Editing a nanobody against translation initiation factor 5A

The target is translation initiation factor 5A from Methanoculleus marisnigri: MKEQTEVGKLKEGRYVVVEDEPCRIVSIATSKPGKHGAAKSRIDCIGIFDGVKRSIVQPVSAKTYVPIVERKMAQVISIAGTTVQLMDVKDFDMFELNVTEEQVAGLEPGKEIPYISSLGKKKLE

The starting nanobody, numbered sequentially along its chain, is: QLQLVESGGGLVQAGGSMRLSCAASRNIARLALGWHRQAPGKQRELVAKIAFGRYALADSVKGRFTISRDNTKNTVYLQMNSLKVEDTAVYYCAAKRFFKSDEYWGQGTQVTVSS

Predicted structure:
């Protein structure tokens, strides 16, 4: 889920959707090109799930989107190699994640672990 | 294909108790199971759910209803105590398999609470 807003309303430490990825805003620099030009913002951000740095330059009045980002808890149900089956402890949503060998080494069935969810994507925190 | 059959509904006086059963055609150990209800003219609503050692109840039934399961009988139960007229509805058993998006539903059983 995402909500439409204007670029000028974005703030550092908050989120923005860039190239269909939910991103955390690292910095915003706003400048006004001349007395009569519309102010423009350069927004530097990092993708929550892919870790990729992104920048956009847009007028402050341009439309953009803010993702809903949730920090949730899941119960480990089963582990097969590096594939982990999980169930959200509140809504009982059941899903699989492919994780690293380091991540899976610390997991066992029955353990509750935090995860982050946004725009249909999920990862362990 | 998973089939669910509810039983145990009927007519009961307010303040009374009733136990619903939902028999599954397959093993239920790896299923998320629940009870939903639909009163006339209203949307279907969750009443209770149980999966993997956890359960949850709707606020409107907390303290009055209990959900449980018997894996050896492939059956999930809804114990309903201190029944109120507003509990009158068709009660449906539902199941969801892990890593599948499909939901399975029973045919429903009528519960009618008279004053």
């Amino acid at each position: 889920m995402k909500e439409q807003t204007e670029v000028g309303k974005l703030k550092e430490g908050r989120y923005v959707v860039v190239e269909d990825e939910p991103c955390r805003i690292v910095s915003i620099a706003t400048s006004k090109p001349g007395k009569h030009g519309a102010a423009k913002s350069r927004i530097d951000c990092i993708g929550i799930f892919d870790g990729v740095k992104r920048s956009i330059v847009q007028p402050v009045s341009a439309k953009t989107y803010v993702p809903i980002v949730e920090r949730k808890m899941a119960q480990v149900i089963s582990i097969a190699g590096t594939t982990v089956q999980l169930m959200d402890v509140k809504d009982f949503d059941m899903f699989e994640l492919n994780v690293t060998e380091e991540q899976v080494a610390g997991l066992e069935p029955g353990k509750e672990i935090p995860y982050i969810s946004s725009l249909g994507k999920k990862k362990l925190e | 294909q998973l089939q669910l059959v509810e039983s145990g509904g009927g007519l009961v006086q307010a303040g009374g108790s009733m136990r619903l059963s939902c028999a599954a055609s397959r093993n239920i150990a790896r299923l998320a199971l629940g009870w939903h209800r639909q009163a006339p003219g209203k949307q279907r609503e969750l009443v209770a759910k149980i999966a993997f050692g956890r359960y949850a109840l709707a606020d409107s039934v907390k303290g009055r209803f209990t959900i449980s399961r018997d894996n050896t009988k492939n059956t999930v139960y809804l114990q309903m105590n201190s029944l109120k007229v507003e509990d009158t509805a068709v009660y449906y058993c539902a199941a969801k398999r892990f890593f599948k998006s499909d939901e399975y539903w029973g045919q429903g059983t009528q519960v009618t609470v008279s004053s």

All structures and binding effects here are model predictions, and experiments might show otherwise.

Does combining Arg30→Phe, Phe52→Leu, Gly53→Gln and Arg54→Tyr improve the nanobody's predicted binding? Arg30 hydrogen-bonds to target Gln85, and Gly53 has no steady partner. Phe52 meets target Gln75, Ile77, Met87 and Met94, while Arg54 hydrogen-bonds to target Gln75, salt-bridges Glu112 and rests against Val89 and Phe92.

Prediction: No, binding stays roughly level, and the start remains the working design. Tyr54 hydrogen-bonds to target Gln75 and Glu112, but Leu52 keeps only Met87 and Phe30 loses Gln85. Gains and losses may cancel.

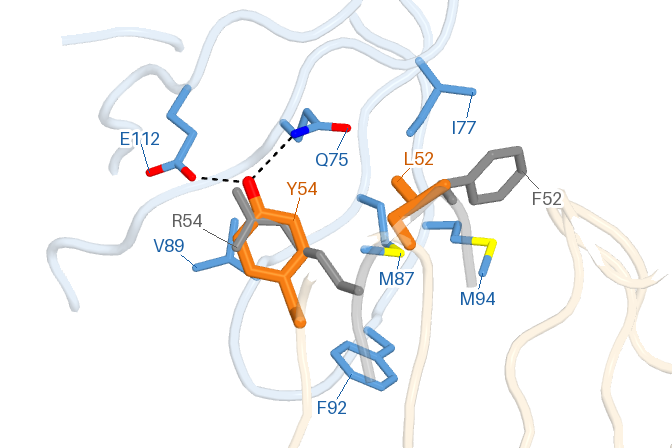
Arg54→Tyr and Phe52→Leu (old side chains gray, new orange) with target Gln75, Met87 and Glu112 (blue). Each close-up shows one of several predicted models, with close polar atoms joined by dashes; the description keeps to bonds found in a majority of the models.

What do Leu33→Val and Arg54→Tyr do to modelled affinity? Leu33 has no steady partner, while Arg54 pairs with target Glu112.

Prediction: They lower it sharply. No reliable pose emerges, so contacts cannot explain the drop.

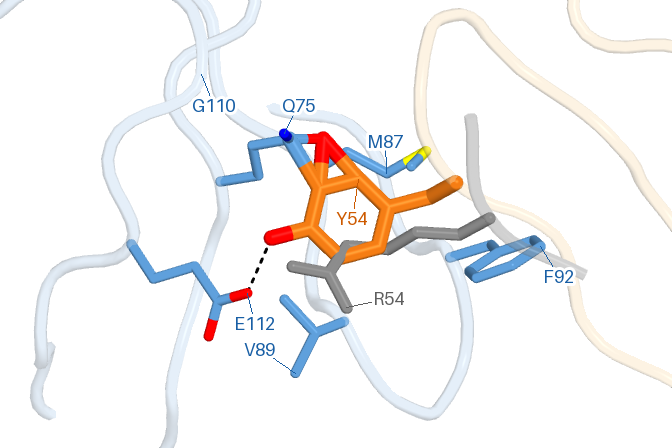
Arg54→Tyr with target Gln75, Phe92 and Glu112.

Is the variant with Arg54→Tyr and Lys96→Arg expected to bind worse than the working design? Arg54 bonds to target Gln75 and Glu112, and Lys96 in CDR3 lies against target Met94.

Prediction: Yes, it is worse. Tyr54 hydrogen-bonds to target Glu112 and Arg96 to the target's Phe92 backbone, but binder Arg30 and Lys49 lose their hydrogen bonds, perhaps outweighing those gains.

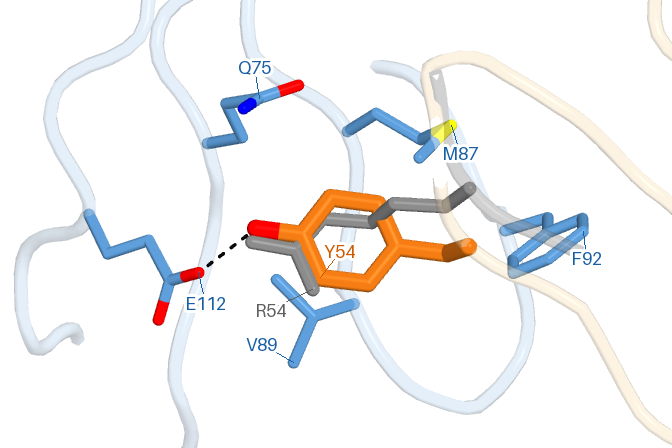
Arg54→Tyr with target Gln75, Met87 and Glu112.

Do Ile50→Ala, Ala51→Ile and Phe52→Leu in CDR2 tighten predicted binding? Ile50 grazes target Phe92, Ala51 sits against target Met87 and Phe92, and Phe52 covers target Ile77, Met87 and Met94.

Prediction: No, binding is far worse, with no dependable pose. Branched isoleucine may not fit where alanine's methyl group does, though no edit is isolated.

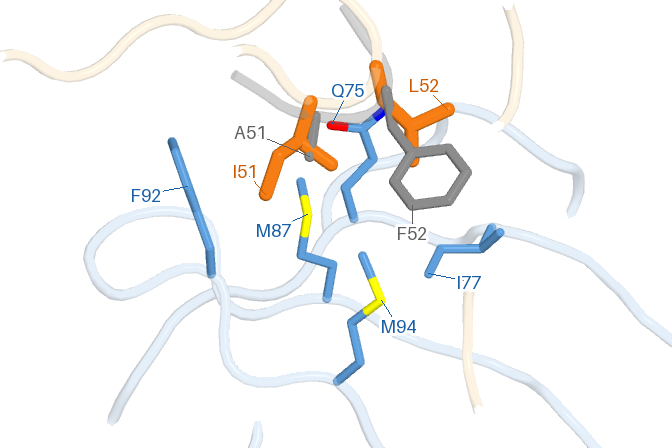
Phe52→Leu and Ala51→Ile with target Ile77, Met87 and Phe92.

How do Lys49→Arg, Arg54→His and Arg97→Tyr affect computed affinity? Lys49 contacts target Phe92 and hydrogen-bonds to the Lys90 backbone, Arg54 pairs with target Glu112, and Arg97 brushes target Met94.

Prediction: Affinity falls steeply, and the pose is uncertain. Shorter, mostly neutral histidine would probably forfeit the salt bridge, but the other edits may also contribute.

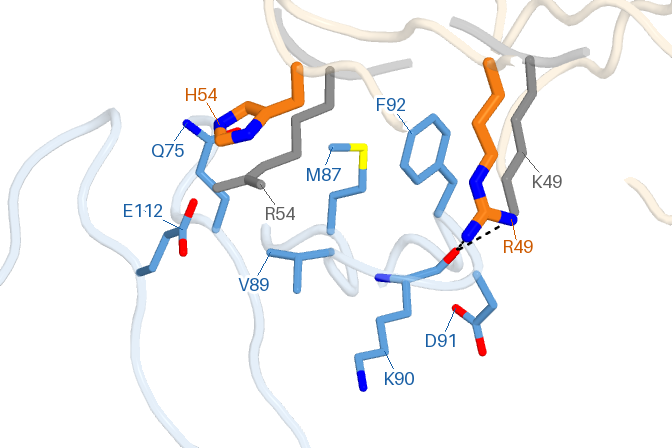
Arg54→His and Lys49→Arg with target Lys90, Phe92 and Glu112.

Is predicted binding weaker with Lys49→Leu and Ala51→Trp? Both original residues lean on target Phe92, and Lys49 also bonds to target Lys90.

Prediction: Yes, much weaker, with no convincing pose. Leucine's side chain cannot hydrogen-bond, and tryptophan may crowd the interface.

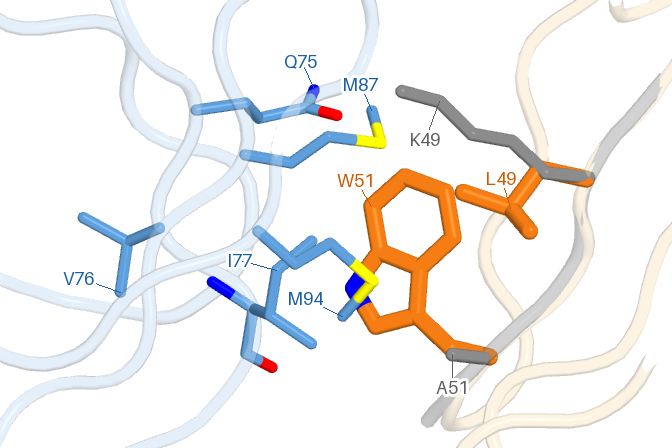
Ala51→Trp and Lys49→Leu with target Ile77 and Met87, the old binder overlaid on the new pose.

Would Leu33→Val, Phe52→Leu, Tyr55→Thr and Ala56→Leu make the modelled binder stick better? Leu33 and Ala56 lack steady contacts, Tyr55 skims target Phe92, and Phe52 meets target Gln75, Ile77, Met87 and Met94.

Prediction: Yes, binding improves, and this becomes the working design. Leu56 reaches target Asp91 and Phe92, Leu52 retains target Ile77 and Met87, and binder Phe99 gains target Ile77 and Met94. Added nonpolar contact may outweigh the hydrogen bonds lost at binder positions 30, 49 and 52.

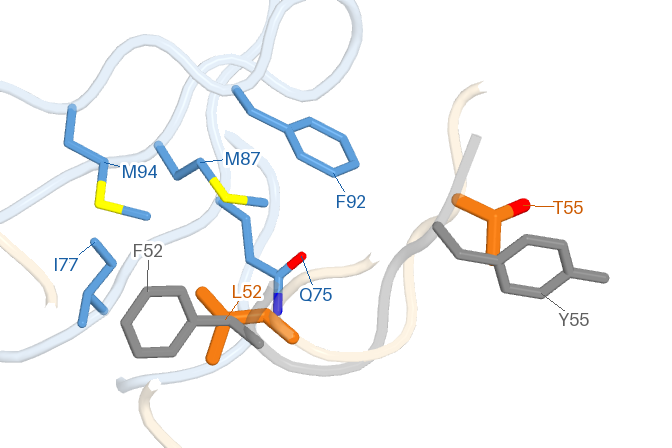
Phe52→Leu and Tyr55→Thr with target Ile77, Met87 and Phe92.

What happens to predicted affinity with Lys49→Val, Leu52→Ser, Thr55→Trp and Phe98→Leu? Lys49 and, faintly, Thr55 touch target Phe92. Leu52 meets target Ile77 and Met87, and Phe98 target Ile77 and Met94.

Prediction: It drops greatly, and the binder cannot be placed reliably. Shrinking three contacting side chains probably leaves the hydrophobic surface poorly covered.

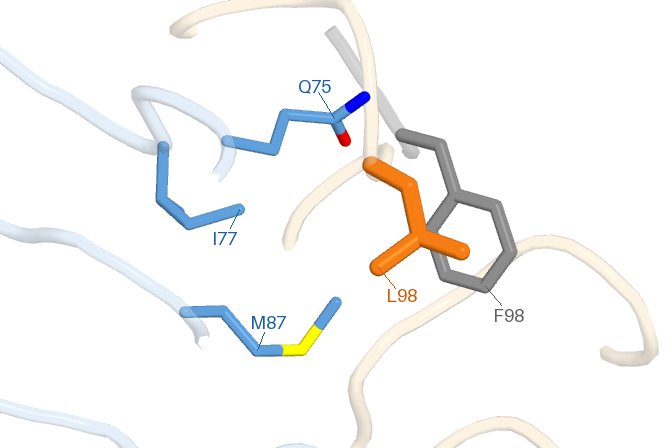
Phe98→Leu with target Ile77 and Met87, the old binder overlaid on the new pose.

Is the variant with Ala51→Met and Phe99→Leu a poorer predicted binder? Ala51 abuts target Met87 and Phe92, while Phe99 spans target Ile77, Gln85, Met94 and Phe95.

Prediction: Yes, it is poorer. The pose changes, putting Met51 on target Ile77 and Leu99 on target Phe95 and Glu96. Methionine may be too long for the original fit.

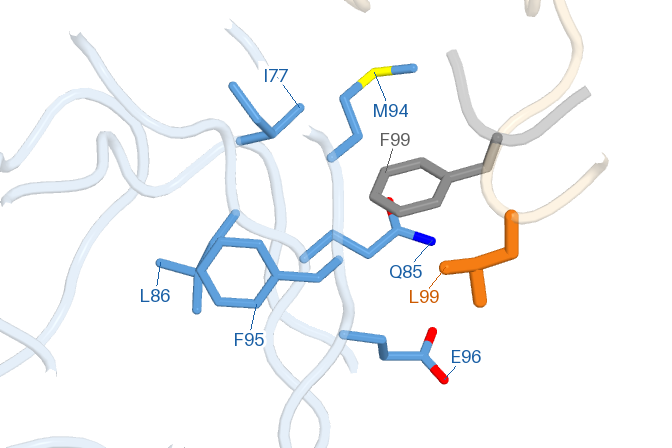
Phe99→Leu with target Met94, Phe95 and Glu96.

Do Lys49→Glu, Ile50→Leu, Leu56→Tyr and Phe98→Met strengthen computed binding? Lys49, Leu56 and, marginally, Ile50 contact target Phe92, while Phe98 lies on target Ile77 and Met94.

Prediction: No, they weaken it severely, leaving no trustworthy pose. Reversing a charge near target Asp91 and losing the Phe98 ring are both plausible causes.

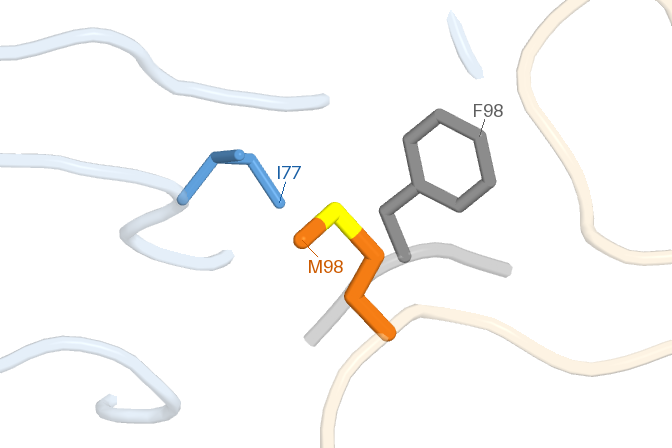
Phe98→Met with target Ile77, the old binder overlaid on the new pose.

What do Ala51→Met and Arg54→Ser do to expected affinity? Both old residues touch target Met87 and Phe92, and Arg54 bonds to target Gln75 and Glu112.

Prediction: They lower it sharply, and the pose is unresolved. Serine is probably too short to replace arginine's bonds, while methionine may again crowd position 51.

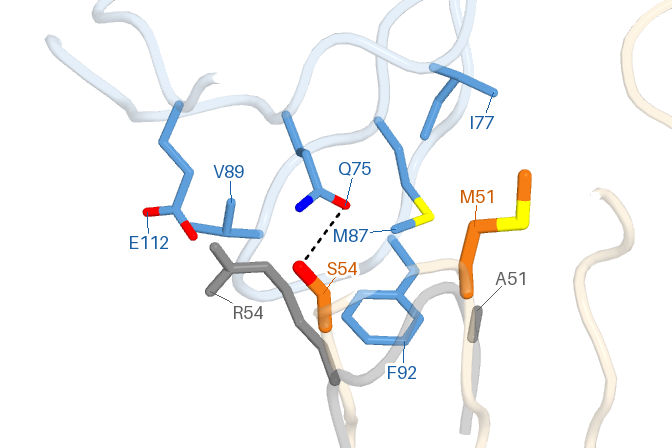
Arg54→Ser and Ala51→Met with target Met87, Phe92 and Glu112.

Is modelled binding worse with Lys49→Leu, Ala51→Met, Phe98→Val and Phe99→His? Lys49 and Ala51 meet target Phe92, and both phenylalanines cover target Ile77 and Met94.

Prediction: Yes, far worse, with no credible pose. Disturbing CDR2 and CDR3 together may leave neither able to anchor the binder.

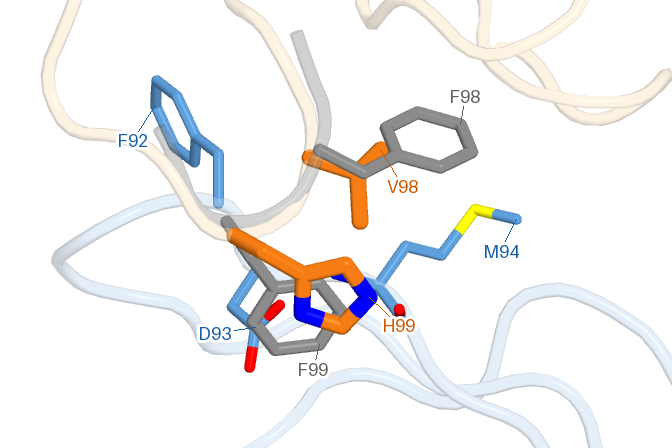
Phe99→His and Phe98→Val with target Phe92 and Met94, the old binder overlaid on the new pose.

Do Ala51→Met, Leu52→Asp and Arg54→Ile improve predicted binding? All three old residues contact target Met87, and Arg54 bonds to target Gln75 and Glu112.

Prediction: No, binding worsens. In an altered pose, Met51 meets target Ile77, Met87 and Met94, Ile54 meets target Gln75, Ile77, Pro109 and Gly110, and Asp52 has no steady partner. A carboxylate probably suits this nonpolar patch poorly, and isoleucine cannot supply arginine's bonds.

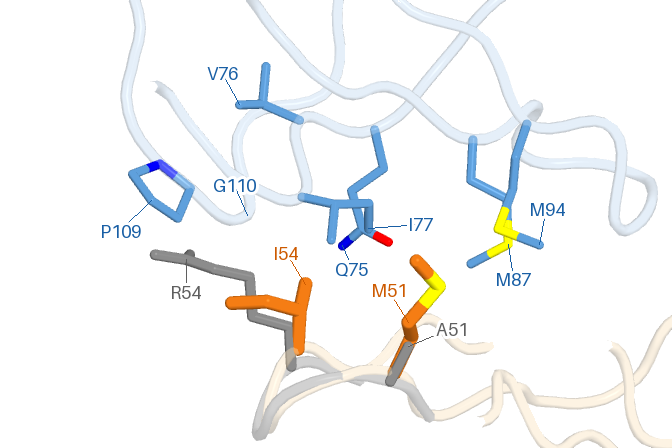
Arg54→Ile and Ala51→Met with target Ile77 and Pro109, the old binder overlaid on the new pose.

How does computed affinity respond to Ala32→Val, Gly53→Gln and Arg54→Tyr? Only Arg54 has steady contacts, including its bonds to target Gln75 and Glu112.

Prediction: It rises slightly, and all three edits join the working design. Tyr54 hydrogen-bonds to both partners and lies against target Met87, Val89 and Phe92. Val32 grazes target Phe92 and Met94, Gln53 grazes target Gln75, and Leu52 loses target Ile77. A ring bearing a hydroxyl seems suited to this mixed surface, but earlier Tyr54 variants brought no gain, so context probably matters.

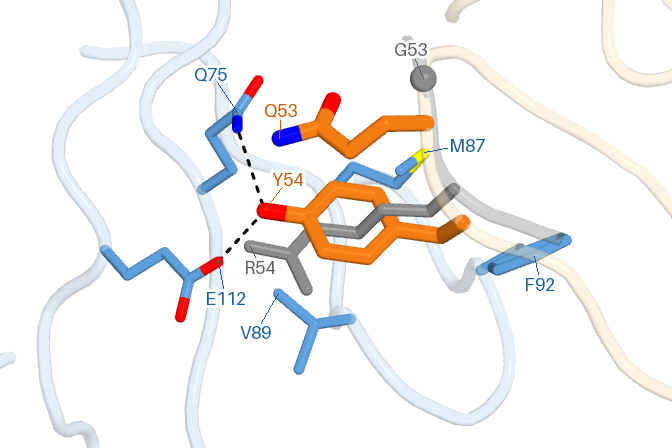
Arg54→Tyr and Gly53→Gln with target Gln75, Val89 and Glu112.

Is the variant with Val32→Ile, Val33→Leu, Leu56→Asn and Lys96→Gln predicted to bind worse? Val32 brushes target Phe92 and Met94, Leu56 rests on target Phe92, and the others have no steady partner.

Prediction: No, it is equivalent, and the working design stands. Ile32 sits more fully on target Phe92 and Met94, and Asn56 hydrogen-bonds to the target's Lys90 backbone, perhaps offsetting the lost leucine contact.

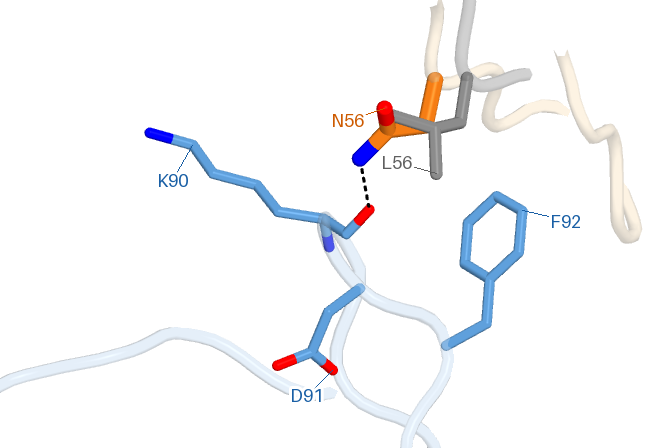
Leu56→Asn with target Lys90, Asp91 and Phe92.

What do Val32→Ile and Ser101→Glu do to modelled affinity? Val32 lightly touches target Phe92 and Met94, while Ser101 has no lasting contact.

Prediction: Affinity holds about steady, and neither edit is kept. Glu101 finds no partner, and Ile32's fuller contact with target Phe92 and Met94 apparently adds little.

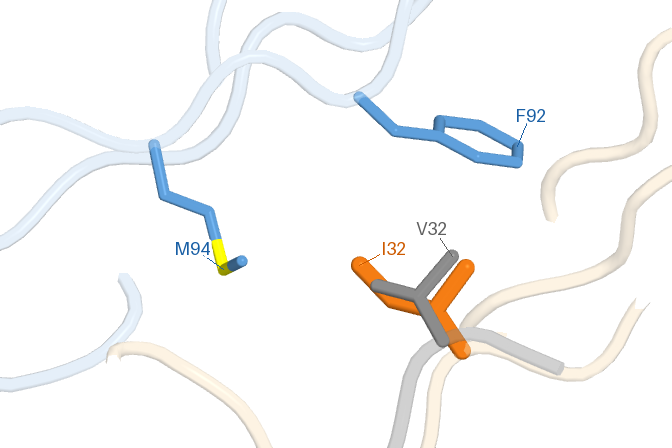
Val32→Ile with target Phe92 and Met94.

Is expected binding weaker with Ala29→Ile in CDR1 and Asp102→Arg in CDR3? Neither old residue steadily touches the target.

Prediction: No, it is slightly stronger, and both edits are carried forward. Neither new residue makes a steady contact, so the contacts leave this gain unexplained.

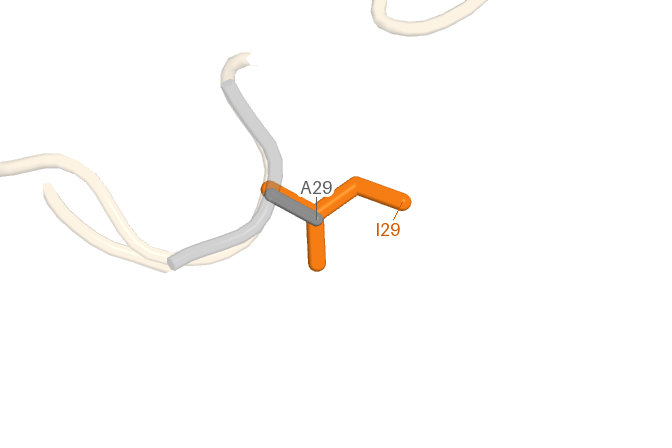
Ala29→Ile, with no target residue near enough to draw.

Do Arg30→Phe, Leu31→Tyr and Leu56→Glu tighten predicted binding? Arg30 skims target Ile77, Leu31 has no steady partner, and Leu56 rests on target Phe92.

Prediction: No, binding worsens, and the edits are dropped. Neither new ring engages the target, and Glu56 meets target Lys90 instead of Phe92. Losing that nonpolar contact without the hydrogen bond Asn56 made may contribute.

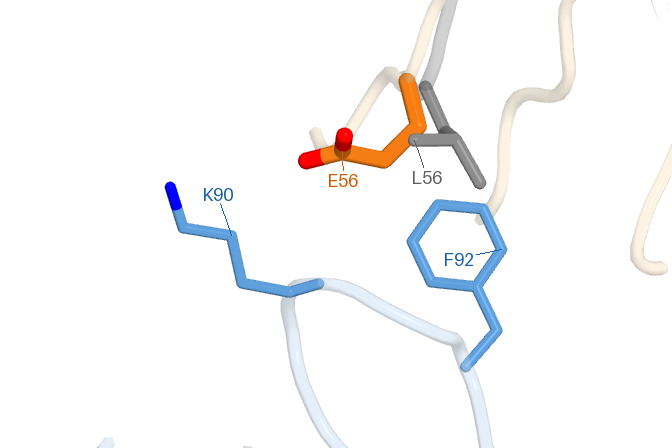
Leu56→Glu with target Lys90 and Phe92.

The best design carries Ala29→Ile, Ala32→Val, Leu33→Val, Phe52→Leu, Gly53→Gln, Arg54→Tyr, Tyr55→Thr, Ala56→Leu and Asp102→Arg. It is predicted to bind far better than the start, with moderate confidence in its interface. Its sequence is: QLQLVESGGGLVQAGGSMRLSCAASRNIIRLVVGWHRQAPGKQRELVAKIALQYTLLADSVKGRFTISRDNTKNTVYLQMNSLKVEDTAVYYCAAKRFFKSREYWGQGTQVTVSS

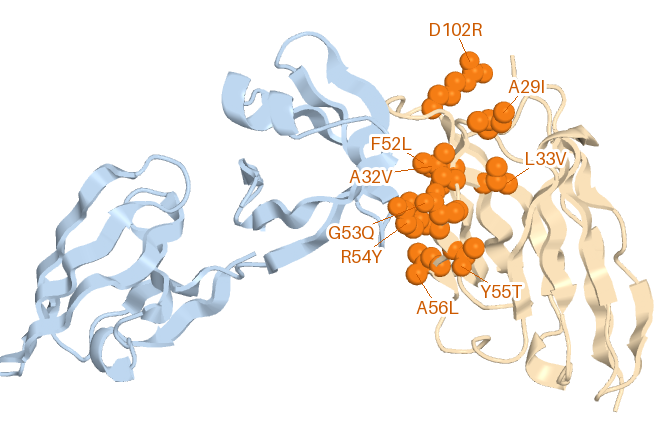
The final complex, with the target pale blue, the binder pale orange and the changed side chains as orange spheres.

The predictions favor a binder that covers the target's hydrophobic strand residues Ile77, Met87, Phe92 and Met94. In CDR2, that means a small Ala51 against target Met87 and Phe92, with Lys49 and Leu56 also resting on Phe92. Binder position 54 suits a long side chain that can bond to target Gln75 and Glu112, as tyrosine or arginine does. In CDR3, aromatic Phe98 and Phe99 cover target Ile77 and Met94.

The predictions disfavor enlarging binder Ala51, replacing Lys49, Phe98 or Phe99, making position 52 small and polar, or putting histidine, serine or isoleucine at 54. Every such variant loses predicted affinity, although each carries several edits, so the role of any single position remains an inference.